# Designing a minibinder for a helix-turn-helix transcriptional regulator

The target is a helix-turn-helix transcriptional regulator from Erysipelotrichales, possibly one domain of it.

Target sequence: MSYEYQDKSLPNRFKQCRIEANIDIKTMSDLLGVQRRSIRKYESSQTIPSAPNLVKMHQAYNVSLDFLMHIDDYRNHIEYINKALGIDDELLKLISSVNNLNHIKRINNFIKIHYKEYKL

Starting binder: SAEVQQRNLDFLREFANIVTSDPGADPKLTKEVYKLLDEAYKQLDKLKKAVDKGDSKKIQKYHEKLLKITKKGLRKPLTQIVEQSNAQQ

Predicted structure:
Amino acid sequence: MSYEYQDKSLPNRFKQCRIEANIDIKTMSDLLGVQRRSIRKYESSQTIPSAPNLVKMHQAYNVSLDFLMHIDDYRNHIEYINKALGIDDELLKLISSVNNLNHIKRINNFIKIHYKEYKL
Amino acid sequence: SAEVQQRNLDFLREFANIVTSDPGADPKLTKEVYKLLDEAYKQLDKLKKAVDKGDSKKIQKYHEKLLKITKKGLRKPLTQIVEQSNAQQ
């Protein structure tokens, strides 16, 4: 059993991410198995979704939980790599094409160090 | 920004260090990559100086030169190095 606590002063991106995903309130309420008013309450910070429903929202909106909860400004790890390290899609494809296991380990370690350094 | 470009070059240099580390790495491609990286760092230094002076024309000039190296110039030789390294697996 995990402990969760709510800080209602903390902004969230539930409405923003729902609109960007082109999902209306009815569709989202059906997906989560909640009433439409529950979606409106989540989006206005009146209540917080359950952990299972946060996972469903994160999956449906295709953004990280940290972005959805306004903990960071990057929608996913690819956006972080692009914006913070300047690695574009073409370079990312080249990096992903590496099949030498030793090279893969060293590349991943370098990215991990830089990700930790700038996330904090 | 100049800081993002610094991080990008530092990553590209480390990526080059990694993929050229094998004994079979093509010395001509390796030399070409590091020549381009050296030139990119020179453009970055000029970019930083232009930013410090607020010289908008030079900022644009050196940023464009830097992007030409990092987005175009390095792509082909780095791709060839990776393809050769993959083939040796």

All structures and effects on binding here are computed, so they are plausible estimates rather than measurements.

## Helix 1 and its neighbors

The first design makes the binder mutations D10E and F11R. D10 only grazes target F110, while F11 rests against target I87, L91, I95, F110 and I111. Predicted affinity increases, and this design becomes the template, the sequence on which further mutations are made. E10 has no lasting contact. R11 lies along target L85, G86, I87 and H114, hydrogen bonding to H114 and the L85 backbone. Arginine's long stem and polar tip may suit this mixed surface, though the two mutations are not tested separately.

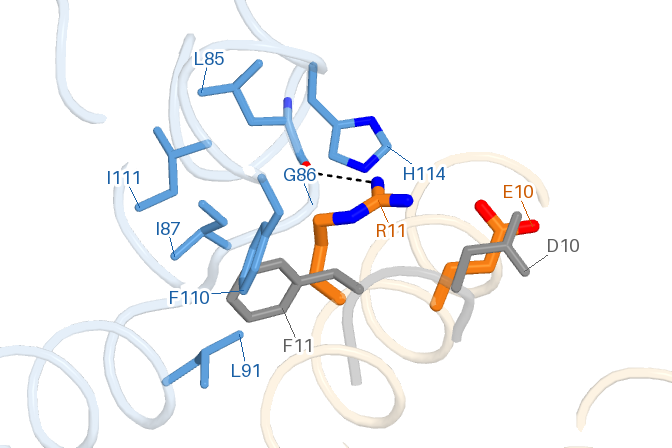
F11R and D10E near target L85, G86, I87, F110 and H114, with old side chains gray, new ones orange and target residues blue. Dashes in these pictures mark polar contacts in a single prediction; the text goes by what most predictions agree on, which may be fewer bonds.

Next come L12I and I18V. L12 touches target L91. I18 sits against target H103, R106, I107 and F110, with a backbone hydrogen bond to H103. The result is superior by the score, so the template now carries both. The new residues keep the same partners, and binder R7 shifts its hydrogen bond from the backbone of target K83 to that of A84. These contacts do not clearly explain the gain.

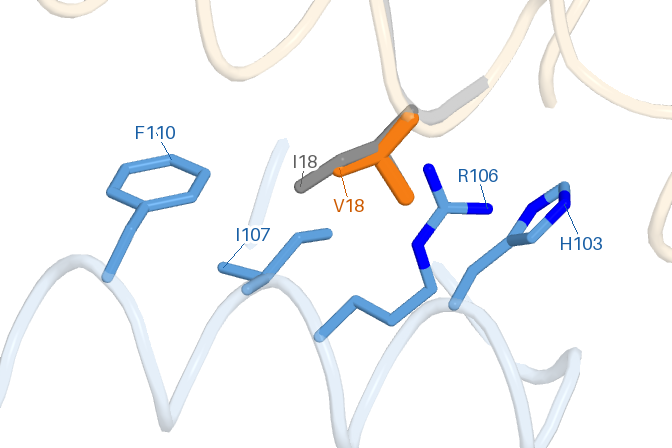
I18V beside target H103, R106, I107 and F110.

R7G and R11S remove two arginines, one bonded to the target's A84 backbone, the other spanning target L85–I87 and H114. This is expected to hurt greatly, and the template stands. G7 merely brushes target G86, and S11 bonds only to that residue's backbone. Both are probably too short to replace the lost contacts, and glycine may also loosen the helix.

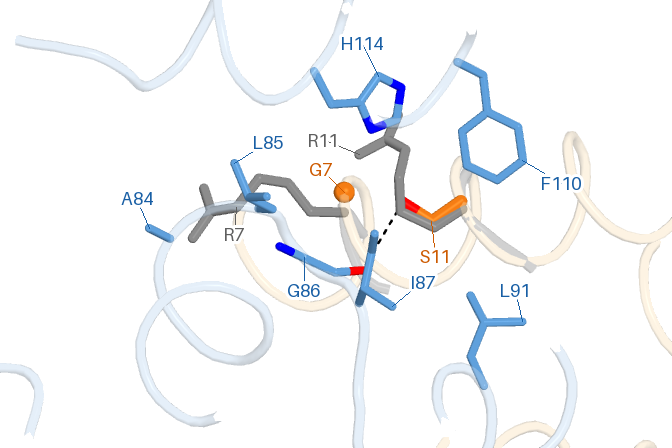
R11S and R7G near target A84, L85, G86, I87 and H114.

E14Q is paired with V18P. E14 leans on target F110 and H114 and hydrogen bonds to the latter, while V18 covers the target patch of H103, R106, I107 and F110. Predicted affinity decreases sharply, and no reliable binding arrangement emerges. Proline lacks the backbone NH that a helix needs, making it a likely culprit, but the lost charge at position 14 could also matter.

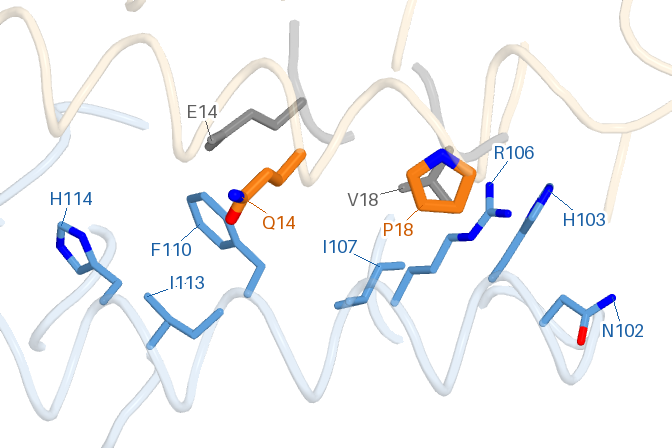
V18P and E14Q with target H103, R106, I107, F110 and H114.

Another design combines R11H with K71I. R11 bonds to target L85 and H114, and K71, on helix 3, forms a salt bridge with target D88. The pair is far inferior by the score. H11 still touches target I87 and H114 but makes neither hydrogen bond, and I71 only skims target E90. Losing polar anchors on both helices plausibly explains the drop.

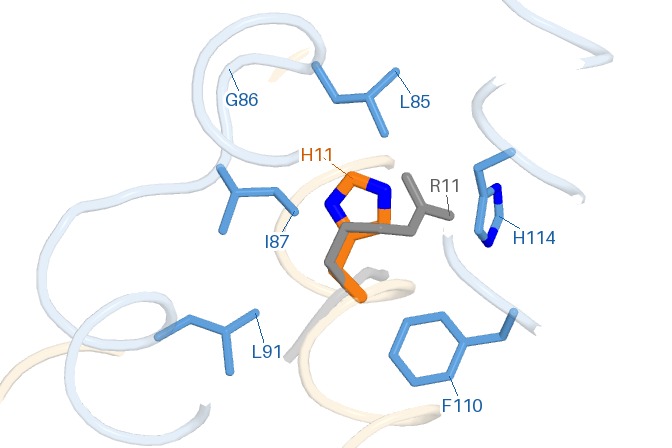
R11H near target L85, G86, I87 and H114.

E14A and V18M alter the glutamate bonded to target H114 and the valine resting on target I107 and F110. They are expected to hurt badly, and the binder's placement becomes uncertain. Alanine cannot supply the side-chain hydrogen bond, and methionine may be too long for the valine's space.

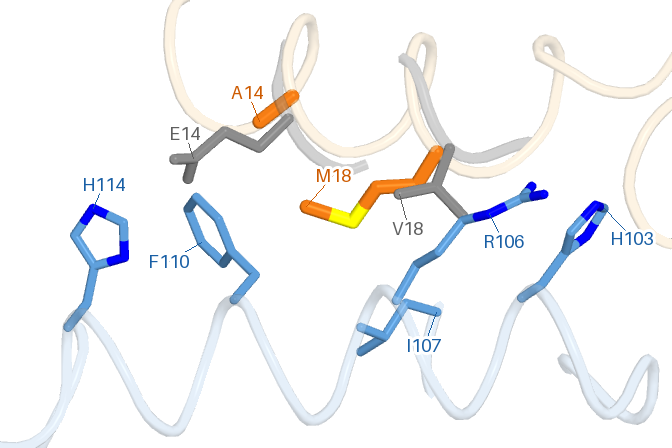
V18M and E14A beside target H103, R106, I107, F110 and H114.

R11Q arrives with V82F. R11 reaches across target L85–I87 to H114, and V82, on helix 3, touches target S97 and V98. Predicted affinity falls steeply, with no trustworthy model of the complex. Glutamine offers less reach and no charge, while phenylalanine may crowd the target. Either could be responsible.

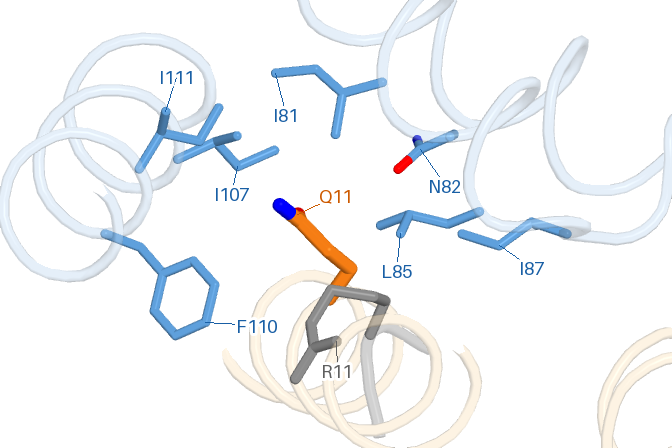
R11Q near target L85, I87, F110 and I111.

F15L and V18Y change neighboring hydrophobic contacts. F15 nestles among target L91, L94, I95, V98 and I107, and V18 shares I107. By the score this design is much inferior, and its docking is unresolved. Leucine may underfill one site while tyrosine overfills the next, so moving bulk along the helix need not preserve the fit.

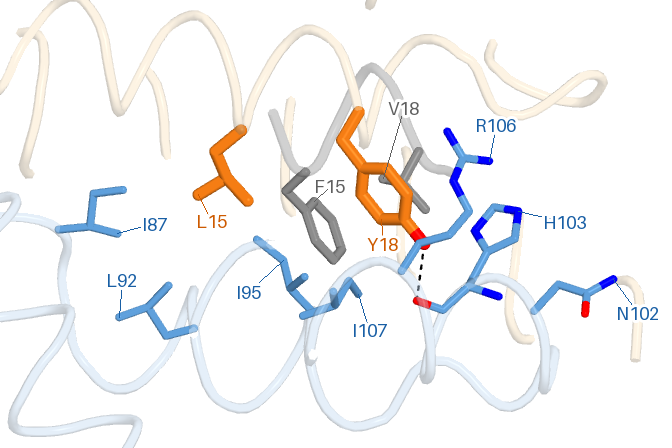
V18Y and F15L with target I95, H103, R106 and I107.

In the design with N17F and V18A, the template's N17 has only a glancing contact with target R106, whereas V18 touches it along with target H103, I107 and F110. Predicted affinity decreases. F17 finds no stable partner, and A18 retains only R106, now with a backbone hydrogen bond. Binder S21 also loses its bond to that arginine. Alanine seems too small to cover the patch.

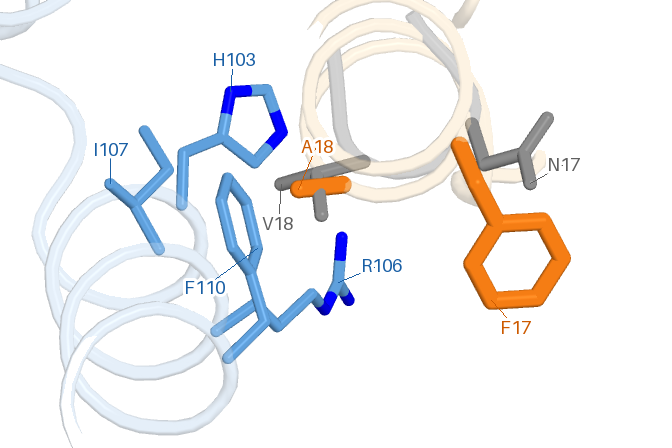
V18A and N17F near target H103, R106, I107 and F110.

R11F and V18I restore two starting residues, replacing the arginine bonded to target L85 and H114 and the valine beside target I107 and F110. This is expected to hurt considerably. F11 regains hydrophobic partners, including target I95, F110 and I111, and I18 keeps the valine's contacts except F110. However, the hydrogen bonds of position 11 vanish, as do those from binder R7, N8 and E14 to target A84, D88 and H114. This suggests that hydrophobic packing does not make up for the polar network, although position 18 may contribute.

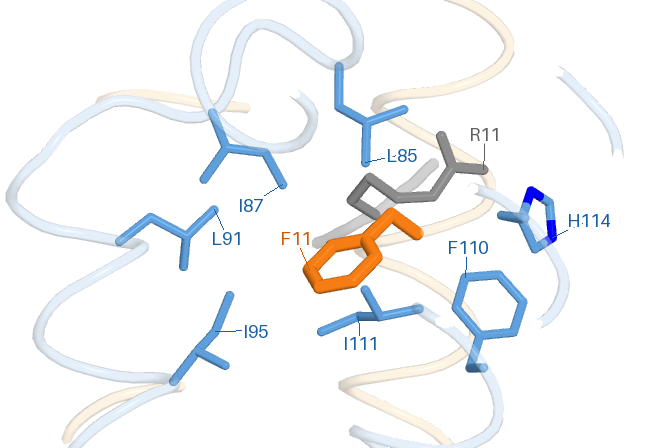
R11F among target L85, I87, I95, F110, I111 and H114.

## The loops and adjoining helix positions

L78A and Q89T involve helix 3 and the binder's tail. L78 contacts target L94, while Q89 lies against target N100 and bonds to the backbone of target L101. The design is markedly inferior by the score, and the prediction cannot place it with confidence. Both replacements are shorter and may fail to reach their partners.

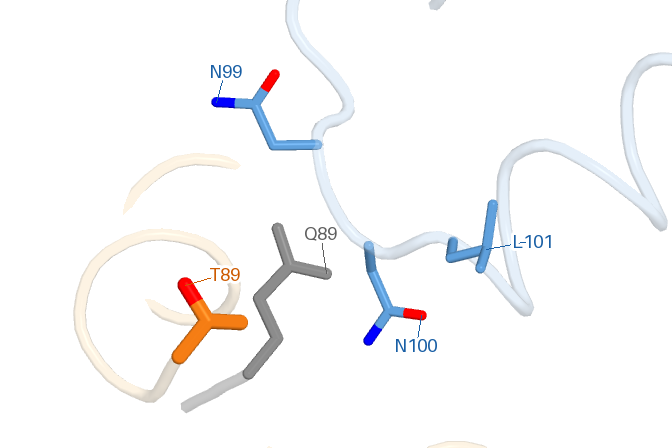
Q89T, laid onto the earlier design's pose, near target N99, N100 and L101.

V19L is tested with D22Y. V19 scarcely meets target H103, but D22, in the loop after helix 1, hydrogen bonds to it. A large decrease in predicted affinity follows, with no dependable bound structure. Trading a small acidic group for a bulky ring could disrupt both the bond and the loop.

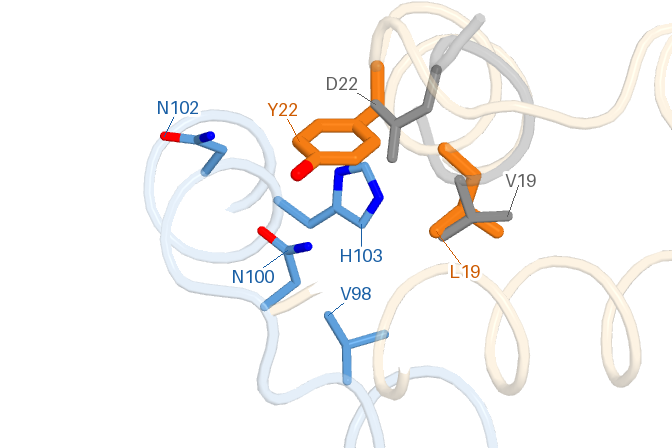
D22Y and V19L near target V98, N100, N102 and H103.

D22Y then appears with L78M, changing the binder's contacts with target H103 and L94, respectively. This too is expected to hurt severely and leaves the binding mode unclear. Tyrosine is common to both designs, which casts suspicion on it, though it is never tested alone.

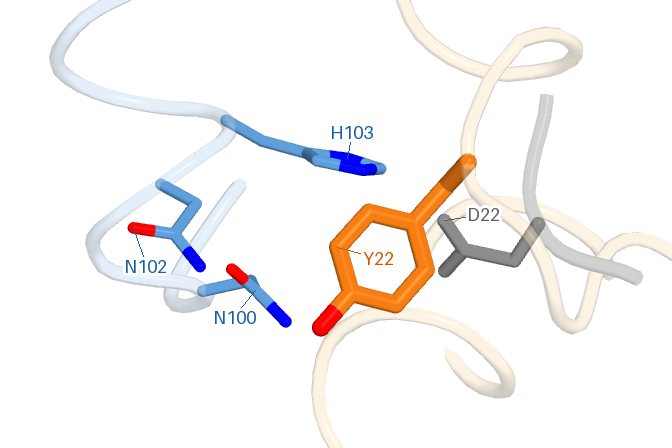
D22Y beside target N100, N102 and H103.

## Helix 1 opposite target G86 and H103

N8D and V19I come next. N8 rests on target G86 and hydrogen bonds to its backbone and to target D88, while V19 is at the fringe of target H103. The design is inferior by the score. D8 loses both bonds, and I19 remains peripheral. Aspartate lacks asparagine's hydrogen-bond donor and is probably repelled by target D88.

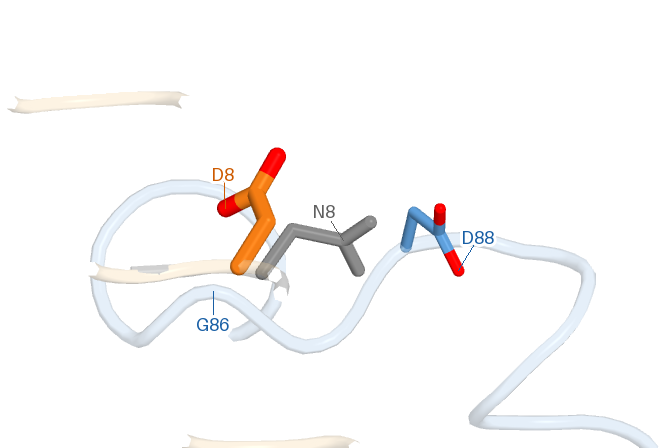
N8D next to target G86 and D88.

N8R and V18D put charges in place of the asparagine bonded to target G86 and D88 and the valine covering target H103, R106, I107 and F110. Predicted affinity decreases greatly. R8 touches G86 but makes neither bond, perhaps because it is too long. D18 forms a salt bridge with R106 and bonds to H103, yet abandons I107 and F110. A new salt bridge apparently cannot offset these combined losses.

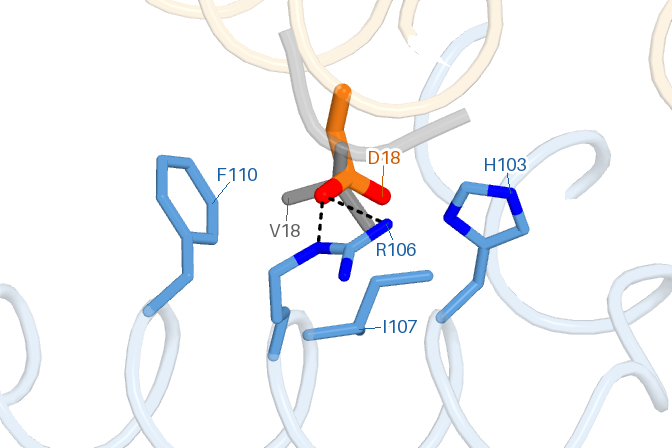
V18D with target H103, R106, I107 and F110.

## The tip of helix 3

S85G and N86Q change two polar residues. S85 hydrogen bonds to target N100 and H103, and N86 touches target N99 and bonds to the backbones of target S97 and N99. The mutations are expected to hurt substantially, and no convincing complex is predicted. Glycine removes the hydroxyl, and glutamine's extra carbon may misplace the amide.

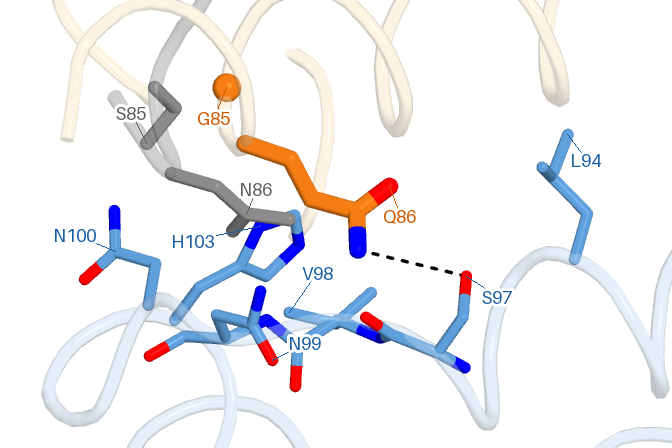
N86Q and S85G near target S97, V98, N99, N100 and H103.

## What the predictions favor

The best design is the template carrying D10E, F11R, L12I and I18V. It is far superior to the start by the score, and its interface is predicted with confidence.

Final binder: SAEVQQRNLERIREFANVVTSDPGADPKLTKEVYKLLDEAYKQLDKLKKAVDKGDSKKIQKYHEKLLKITKKGLRKPLTQIVEQSNAQQ

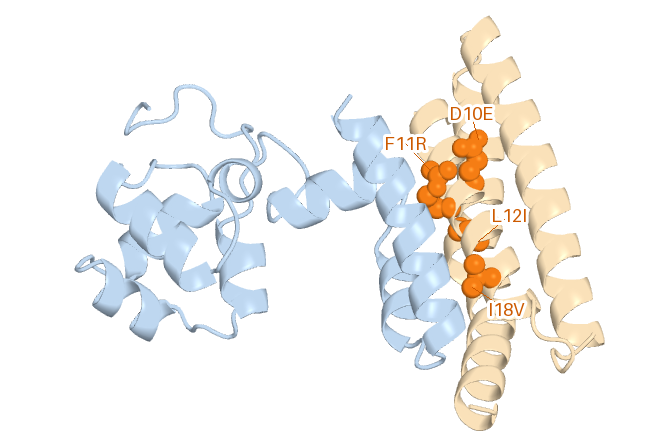
The final complex, with the target pale blue, the binder pale orange and side chains that differ from the start as orange spheres.

Because mutations come in pairs, preferences at single positions are inferences. The predictions favor a hydrophobic center of well-matched sizes: binder F15 against target L91, L94, I95, V98 and I107, flanked by I12, L78 and V82, with a compact valine at position 18 against target I107 and F110.

Around that center, they favor polar side chains of the right reach. Binder R7, N8, R11 and E14 engage the target's A84–D88 stretch and H114, while K71 and R75 pair with target D88 and E90. Binder S21, D22, S85, N86 and Q89 supply hydrogen bonds from target S97 to R106.

The changes to avoid, by these predictions, are replacing arginine at binder position 11 with a shorter or aromatic residue, putting an acid at 8, adding bulk at 22 or 82, and trimming the side chains that reach the target from helix 3 and the tail. At position 18, the predictions disfavor proline, aspartate and residues much larger or smaller than valine.